The target is a DUF2750 domain-containing protein from Neptuniibacter: MSQPSDIASILKMDSEQLYFHFVSEAVAQQQIWILMDHYGSVMLNTEDEDCVPVWPSQELAEAWATEEWGECKAEAIPLSKWYSNWTPGLEDDGFAVVICPIEDQDGVIAYADDLDAALRKKEQKVAKKNGS

The starting binder is an antibody Fv: VH: QVQLVQSGAEVKKPGASVKVSCKASGYLDTDPLAEWVRQAPRQGLEWMGEINDFWDTIRLNQKFKDRVTMTRDTSTSTVYMELSSLRSEDTAVYYCARPIFNIAAGYWGQGTLVTVSS VL: DIVMTQTPLSLSVTPGQPASISCRSSQSLIKKLERTRLYWYLHKPGQPPQLLIYEVSRRLSGVPDRFSGSGSGTDFTLKISRVEAEDVGVYYCMQADEVPLTFGGGTKVEIK

In silico complex, binder last:
Amino acid sequence: MSQPSDIASILKMDSEQLYFHFVSEAVAQQQIWILMDHYGSVMLNTEDEDCVPVWPSQELAEAWATEEWGECKAEAIPLSKWYSNWTPGLEDDGFAVVICPIEDQDGVIAYADDLDAALRKKEQKVAKKNGS
Amino acid sequence: QVQLVQSGAEVKKPGASVKVSCKASGYLDTDPLAEWVRQAPRQGLEWMGEINDFWDTIRLNQKFKDRVTMTRDTSTSTVYMELSSLRSEDTAVYYCARPIFNIAAGYWGQGTLVTVSS
Amino acid sequence: DIVMTQTPLSLSVTPGQPASISCRSSQSLIKKLERTRLYWYLHKPGQPPQLLIYEVSRRLSGVPDRFSGSGSGTDFTLKISRVEAEDVGVYYCMQADEVPLTFGGGTKVEIK
Repeated sequence: MSQPSDIASILKMDSEQLYFHFVSEAVAQQQIWILMDHYGSVMLNTEDEDCVPVWPSQELAEAWATEEWGECKAEAIPLSKWYSNWTPGLEDDGFAVVICPIEDQDGVIAYADDLDAALRKKEQKVAKKNGS
Repeated sequence: QVQLVQSGAEVKKPGASVKVSCKASGYLDTDPLAEWVRQAPRQGLEWMGEINDFWDTIRLNQKFKDRVTMTRDTSTSTVYMELSSLRSEDTAVYYCARPIFNIAAGYWGQGTLVTVSS
Repeated sequence: DIVMTQTPLSLSVTPGQPASISCRSSQSLIKKLERTRLYWYLHKPGQPPQLLIYEVSRRLSGVPDRFSGSGSGTDFTLKISRVEAEDVGVYYCMQADEVPLTFGGGTKVEIK
């Protein structure tokens, strides 16, 4: 059900809404979207944190990737690989995650362990609903 | 832990070839770009080239264009650099490096000493 | 090729005093819409190079705030506000604006 009208609605969300939308979609699709440039996974610098931006869909990542990011390509990371490789790697290197930045919203910044826990909690919640 | 581990030191004669390996672990095994940098005795750092699996490109320093081959084995997260027609001035420590996300050359292997002597 | 020229070639610094290292590129590294790909490395004996500063002025996580980078175009500077014993080594600037990537000649920092 990811349609053009769905994108328009998402682009009007605030950062907290985008965070919860991200967690829901990442679990539903079992993947997280990043951007790749020539050197690797895109990282953004903020005043306080260096952050890897993530999106719930290819469309949202590519919609953000304009101007200096226009040659980037969206890449999906399976959620299982996020848990096994990305969470520990981001913790070891001291990098944060910025959740679903869009033109009008910078996105929630989350630490890797907090995001990992939120995703796992959402998976448990979804599994209980489906099992009942 | 992100780590790059290189093959051990080598001693070669002029005219031979050397192949240095570099194995990545941690989330680097999803990052396709690897770079090779060397340092000859009493000299600075010199970029040799890079291999990029994601974009399917190899970019080389023209200084080495016909003598360097870069390859990879994705099943083992290992990249290789082979330098042929070795000369005494190729004596150097050879480093593999990978970007920290999209920042160039942030993770480095321990270095591989290659000595070329008659 | 872009030539990166560093000055001085060496620096002998009293502990706790500042140090300043200059790096000049043979052509401007300014690009429309792109970040300036100018980097600073520290190479200590027996260790691989260590990235300190990326994109002119951004400290890598874990690098002490006594390190700062500045500059634009062709002229760039690395400053160490208070040199400590652990800062000894050879500092290199590097450009990644175009292939081949090139390093400066290095600046050796010592404690006197």

Numbering is sequential along each chain. Binder residues carry the label VH or VL, and unlabelled residues belong to the target. Structures and outcomes alike come from a prediction model, and none has been checked by experiment.

The site includes a target loop running from Asp37 to Met43, which meets CDR-H2, CDR-H3 and parts of VL in the starting model. Val52, Trp86, Leu90 and Phe95 form a hydrophobic patch that receives CDR-H3. CDR-H1 lies along the helical stretch from Asn85 to Asp93, while VL reaches Asn45, Asp50 and Glu68.

## Mutant 1: CDR-H3 and CDR-L2

VH p.Ile103Tyr + VL p.Arg59Tyr gives a large predicted loss, so the start remains the working design. The tyrosine at VH 103 rests against Met43 as isoleucine does, and VL 59 has no consistent target contact in either form. Elsewhere, VH Glu50 and VH Arg59 lose their hydrogen bonds to His38. A bulkier CDR-H3 may shift the binder, but the substitutions cannot be judged separately.

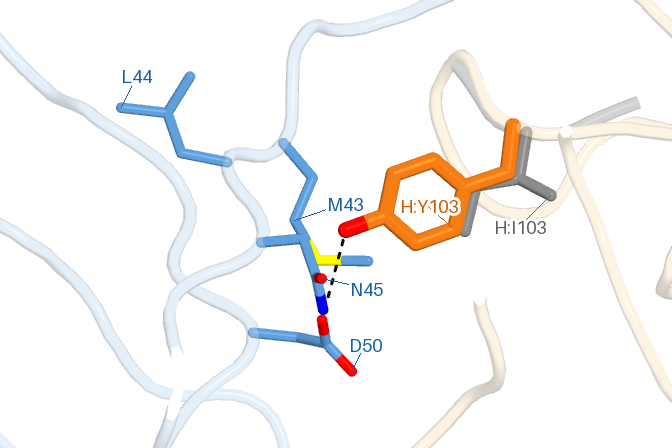
VH p.Ile103Tyr is shown near Met43, Asn45 and Asp50, with the old side chain gray, the new one orange and target residues blue. Dashes in these pictures mark polar contacts in a single prediction; a bond that most other predictions lack is treated as absent in the text.

## Mutant 2: CDR-H3

With VH p.Phe101Leu the modelled interaction gets stronger, and this becomes the working design. Leucine keeps the contacts with Ser41, Val52 and Phe95, gives up Trp86 and Leu90, and adds Met43. VH Ile100 now meets Asp93 and VH Ile103 meets Phe95, although VH Tyr27 loses contacts along the helical stretch. The smaller, branched side chain may let CDR-H3 settle more closely into the hydrophobic patch.

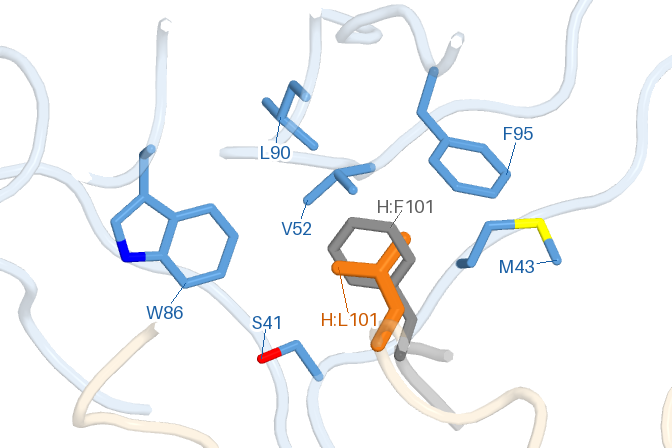
VH p.Phe101Leu is shown among Ser41, Met43, Val52, Trp86, Leu90 and Phe95.

## Mutant 3: CDR-L1

VL p.Arg35Lys is favored by the calculation and is carried forward. Arginine lies against Asn45 and hydrogen-bonds to the Met43 backbone, whereas lysine hydrogen-bonds to Asn45 itself. Both are positively charged, so the difference probably lies in reach and hydrogen-bond geometry.

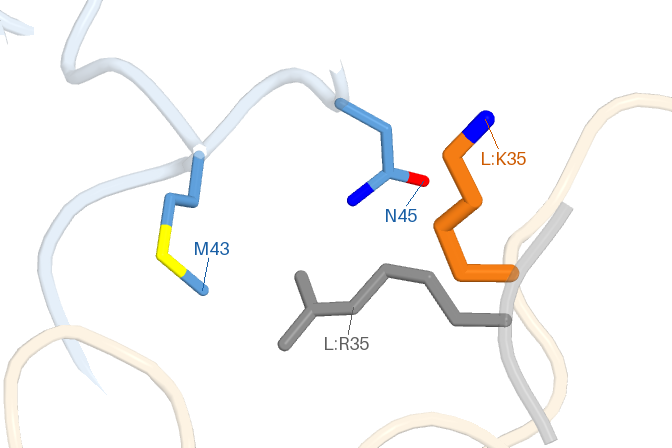
VL p.Arg35Lys appears beside Met43 and Asn45.

## Mutant 4: CDR-L1

VL p.Arg37Gly leaves the modelled interaction about the same and is not kept. Glycine removes a salt bridge to Asp37 and a contact with Tyr39. VL Tyr54 also leaves Met43, while VL Ser61 reaches Asp93. The salt bridge apparently adds little on balance, as can happen when pairing charges only just repays the cost of taking them out of water.

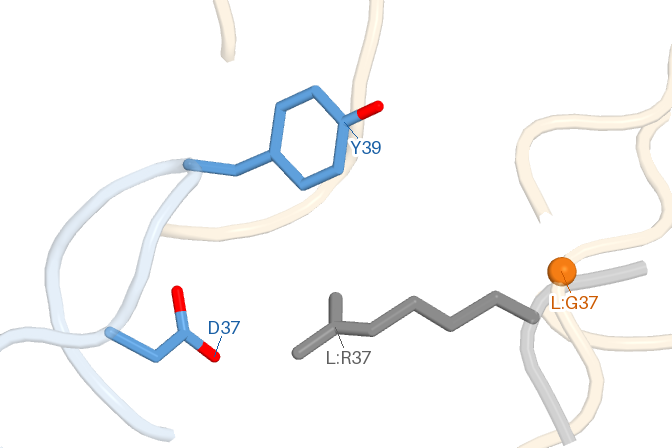
VL p.Arg37Gly is drawn with Asp37 and Tyr39 of the target.

## Mutant 5: CDR-H2

VH p.Trp55Tyr is predicted to destabilize the complex and is set aside. Tyrosine still touches Asp37, His38 and Lys73, but its hydrogen bond goes to the backbone of Met36 instead of Asp37. New CDR-H1 contacts with Trp86 and Gly40 do not compensate. The broader indole ring may cover this surface better while placing its donor more suitably.

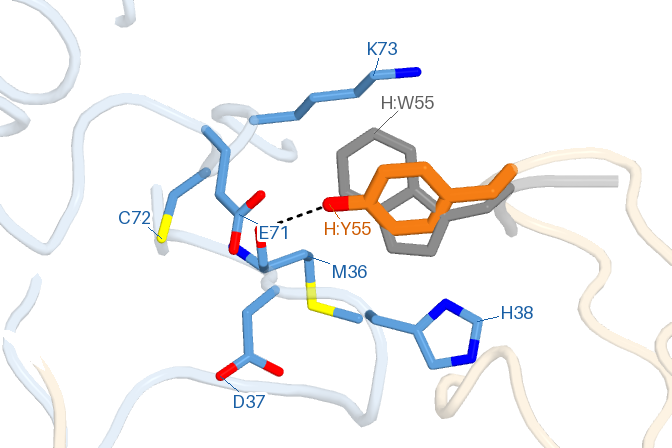
VH p.Trp55Tyr is shown with Met36, Asp37, His38 and Lys73.

## Mutant 6: CDR-H3

The calculation is essentially indifferent to VH p.Asn102Ser, and the working design keeps asparagine. Serine gives up the hydrogen bond to Asp37 and the close fit along the target loop. It retains the backbone-to-backbone bond with Ser41 and adds a side-chain bond to that backbone, which may offset what is lost.

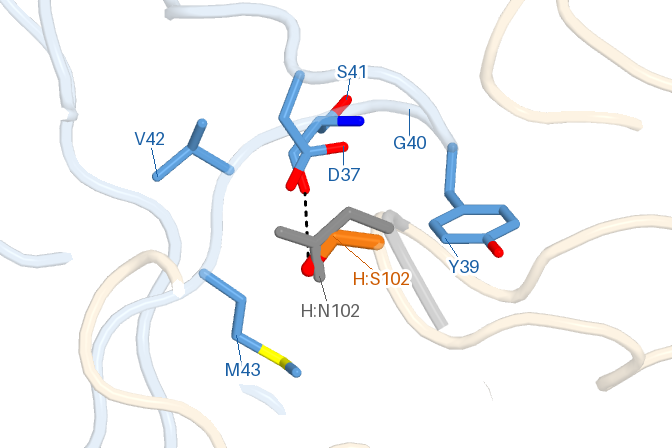
VH p.Asn102Ser appears with Asp37, Tyr39, Gly40, Ser41 and Val42.

## Mutant 7: CDR-L1

VL p.Glu34Ala produces no clear predicted change and is not adopted. The backbone of the glutamate hydrogen-bonds to Glu68, whereas alanine only grazes that residue. Neither the bond nor the acidic side chain seems to contribute much.

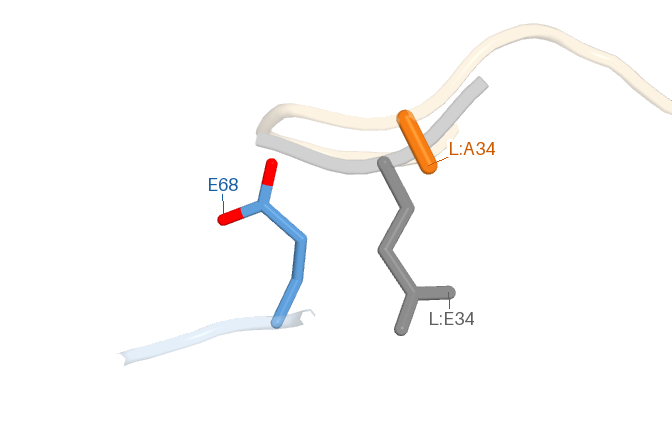
VL p.Glu34Ala is shown next to Glu68.

## Mutant 8: CDR-H2

The modelled interaction gets weaker with VH p.Glu50Leu, so glutamate stays. Its hydrogen bond to His38 disappears, and leucine offers only a glancing contact with Tyr39. VL Arg37 and VL Tyr54 also lose their contacts with Tyr39 and Met43, respectively. A carboxylate can accept a hydrogen bond from histidine and a hydrocarbon cannot, which plausibly explains the preference.

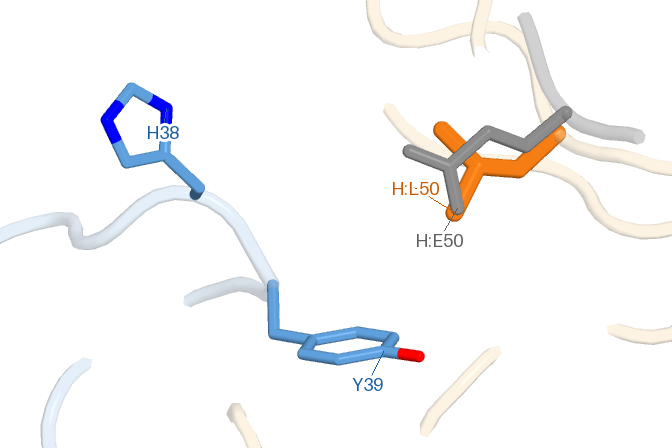
VH p.Glu50Leu is drawn with His38 and Tyr39.

## Mutant 9: CDR-H1 and CDR-H3

VH p.Thr30Leu + VH p.Asn102Thr is strongly disfavored by the calculation, and neither substitution is kept. At VH 30, leucine retains Trp86 but trades Ile77 for Lys81 and Asn85. At VH 102, threonine bonds to the Ser41 backbone but loses Asp37 and Tyr39. Serine loses those contacts too without a predicted penalty, so their absence is an unlikely explanation alone. The branching of threonine, the bulk of leucine or both could be responsible.

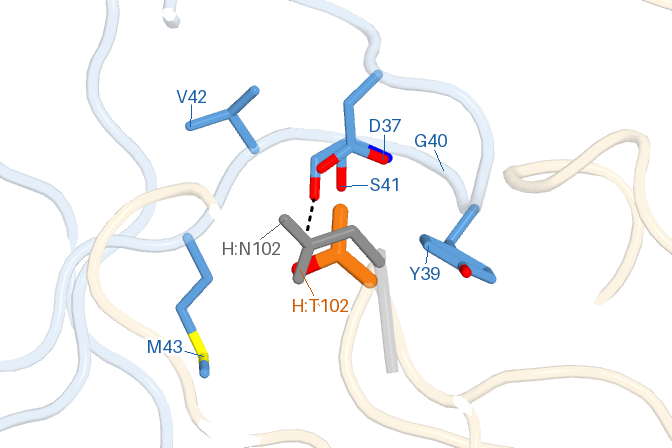
VH p.Asn102Thr is shown with Asp37, Tyr39, Gly40, Ser41 and Val42.

## Mutant 10: CDR-L1

VL p.Glu34Gly is neutral in the calculation, and the working design is unchanged. As with alanine, the backbone hydrogen bond to Glu68 fades to a marginal contact. Tolerance of both small residues suggests that this position bears little of the interface.

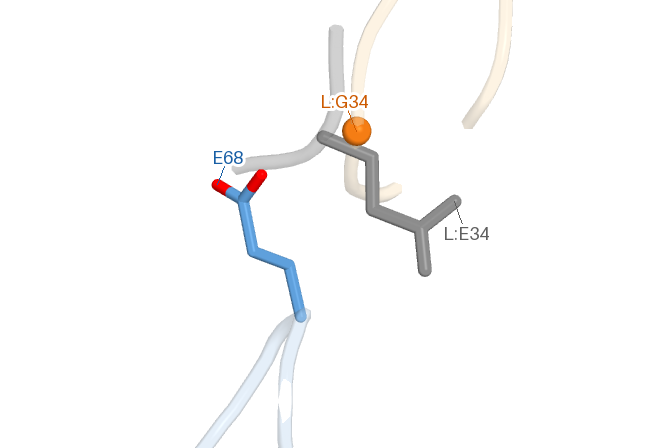
VL p.Glu34Gly appears beside Glu68.

## Mutant 11: CDR-H1

VH p.Pro32Ile brings neither a predicted gain nor a loss and is not retained. Proline sits against Met36, while isoleucine finds no lasting partner. The VH Asp29 backbone gains a hydrogen bond to Lys81, and VL Leu33 leaves Glu68. The proline ring and its contact appear dispensable.

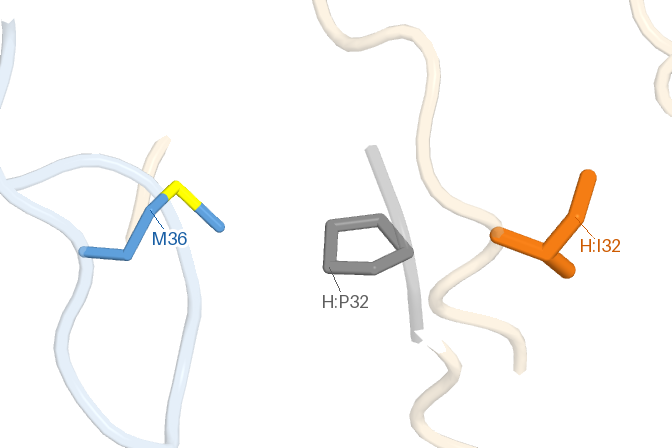
VH p.Pro32Ile is drawn with Met36.

## Mutant 12: CDR-H2

VH p.Asn52Arg is predicted to destabilize the complex severely and is dropped. Asparagine hydrogen-bonds to the His38 backbone. Arginine bonds to the backbones of His38 and Tyr39 and lies against both residues, but VH Leu33 loses its contact with Tyr39. The contacts alone do not explain so large an effect, though a long, charged side chain may crowd a space suited to a compact amide.

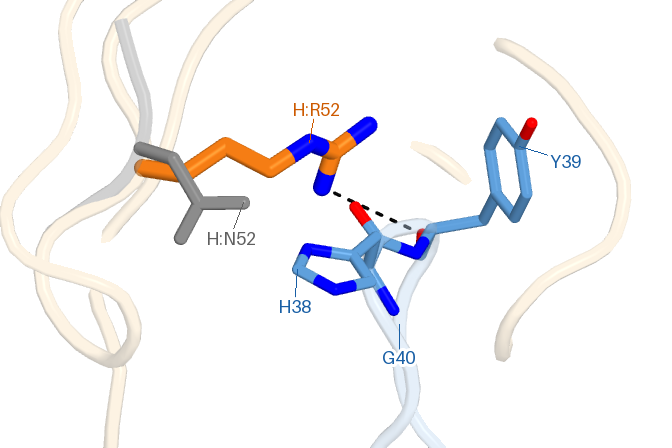
VH p.Asn52Arg is shown with His38, Tyr39 and Gly40.

## Mutant 13: CDR-H1

VH p.Asp29Tyr + VH p.Pro32Ser gives a predicted gain, and both substitutions enter the working design. Aspartate at VH 29 touches Lys81 and hydrogen-bonds to Asn85. Tyrosine instead lies against Trp86, Gly89 and Leu90, bonding to Asp93 and to the Gly89 and Leu90 backbones, while its own backbone bonds to Lys81 and Trp86. Serine at VH 32 only brushes Met36 and Tyr39, and VH Thr30 takes up the contact with Met36.

Nearby, VH Tyr27 reaches Pro88 and the VH Leu28 backbone bonds to Asn85. An aromatic ring with a polar tip plausibly suits this partly hydrophobic surface, and removing proline may help the loop adjust, but neither substitution is tested alone.

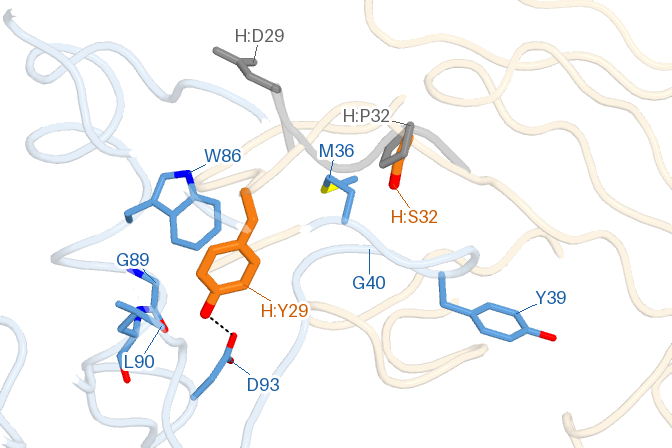
VH p.Asp29Tyr + VH p.Pro32Ser is shown with Met36, Tyr39, Trp86, Gly89, Leu90 and Asp93, the old binder laid onto the new pose.

## Mutant 14: CDR-H3

With VH p.Ile103Leu the modelled interaction holds level, so isoleucine stays. Either isomer rests against Met43, which suggests that a medium aliphatic side chain serves here wherever it branches.

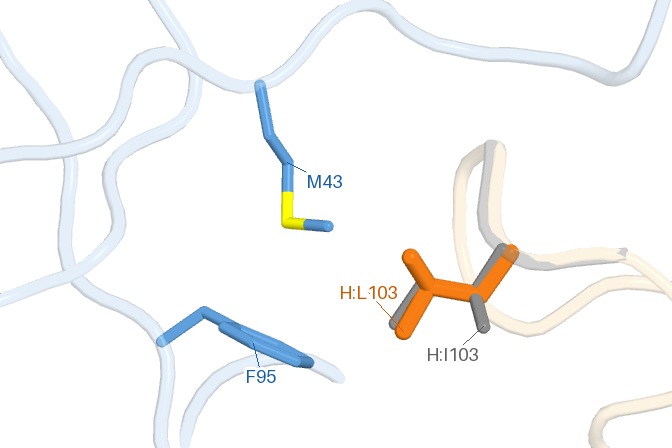
VH p.Ile103Leu appears with Met43 and Phe95.

## Mutant 15: CDR-L2

VL p.Glu55Ser makes little predicted difference and is not carried forward. Serine preserves the hydrogen bond to Asn45 and removes a negative charge close to Asp50. Contacts elsewhere shift both ways, with VL Tyr54 regaining Met43 and VH Tyr29 losing its backbone bond to Trp86. The repulsion may be mild, or its relief may be cancelled by these shifts.

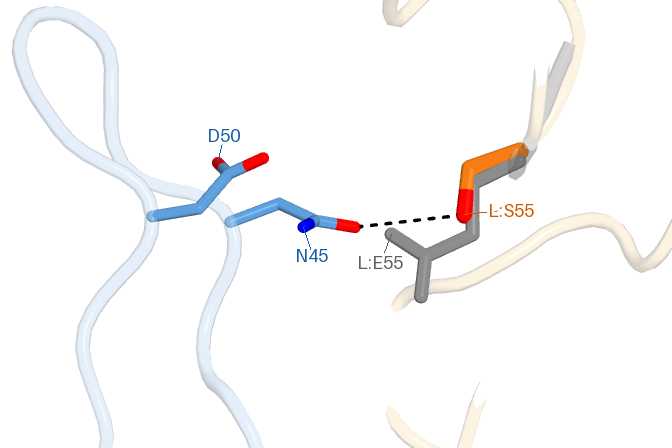
VL p.Glu55Ser is drawn with Asn45 and Asp50.

## Mutant 16: CDR-H3

VH p.Asn102Ser, now alongside the altered CDR-H1, is again neutral in the calculation and is not kept. Serine once more loses Asp37 and the packing along the loop while bonding to the Ser41 backbone. VH Ile103 gains Phe95 as VH Leu101 loses Leu90. Agreement between the two backgrounds supports the inference that the asparagine side chain is replaceable.

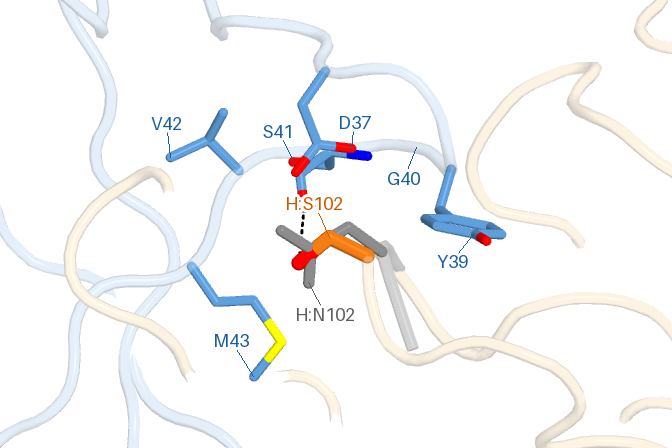
VH p.Asn102Ser is shown beside Asp37 and the stretch from Tyr39 to Met43.

## Mutant 17: CDR-H1 and CDR-L2

VH p.Tyr27Leu + VL p.Ser61Asn leaves predicted stability about where it is, and neither substitution is adopted. Leucine at VH 27 loses Pro88 and Gly89 and scarcely reaches Asn85, while VH Leu28 and VH Tyr29 lose their backbone hydrogen bonds. Asparagine at VL 61 keeps Asp93, adds Gly94 and bonds to the Asp92 backbone. Opposing effects may cancel, or both may be small.

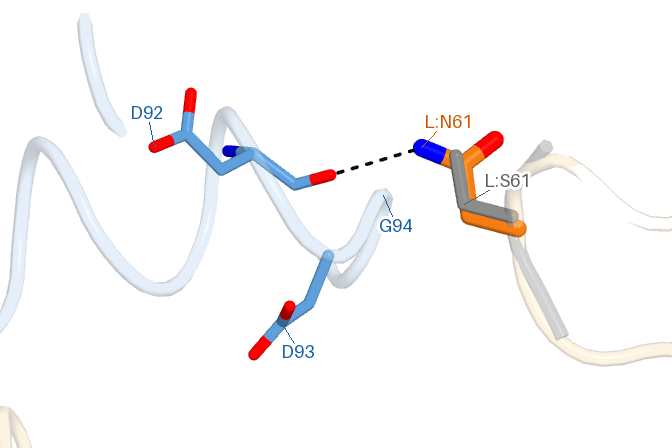
VL p.Ser61Asn appears with Asp92, Asp93 and Gly94.

## The resulting design

Mutant 13 is the best of the series, with a large predicted gain over the start. It carries VH p.Asp29Tyr + VH p.Pro32Ser + VH p.Phe101Leu + VL p.Arg35Lys.

Its sequence is: VH: QVQLVQSGAEVKKPGASVKVSCKASGYLYTDSLAEWVRQAPRQGLEWMGEINDFWDTIRLNQKFKDRVTMTRDTSTSTVYMELSSLRSEDTAVYYCARPILNIAAGYWGQGTLVTVSS VL: DIVMTQTPLSLSVTPGQPASISCRSSQSLIKKLEKTRLYWYLHKPGQPPQLLIYEVSRRLSGVPDRFSGSGSGTDFTLKISRVEAEDVGVYYCMQADEVPLTFGGGTKVEIK

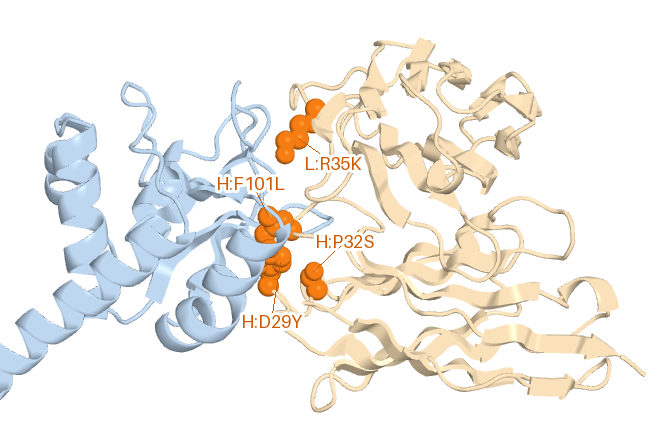
The whole final complex is shown with the target pale blue, the binder pale orange and the side chains that differ from the start as orange spheres.

## What the predictions favor

At the hydrophobic patch, the predictions favor leucine over phenylalanine at VH 101, which in the final model touches Ser41, Met43, Val52, Trp86, Leu90 and Phe95. Isoleucine or leucine serves at VH 103 against Met43. Along the helical stretch they favor tyrosine at VH 29 together with serine at VH 32. Lysine is preferred to arginine at VL 35, although its bond to Asn45 does not persist in the final model.

Around His38, the predictions favor specific hydrogen-bonding partners: an acidic glutamate at VH 50, a compact asparagine at VH 52 and a broad tryptophan at VH 55. VH 102 pairs with the Ser41 backbone and accepts asparagine or serine. VL 34, VL 37 and VL 55 tolerate smaller, uncharged residues with no predicted benefit.

The calculation argues against leucine at VH 50, tyrosine at VH 55 and especially arginine at VH 52, despite its added contacts. It also strongly disfavors VH p.Ile103Tyr + VL p.Arg59Tyr and VH p.Thr30Leu + VH p.Asn102Thr, each judged only as a pair.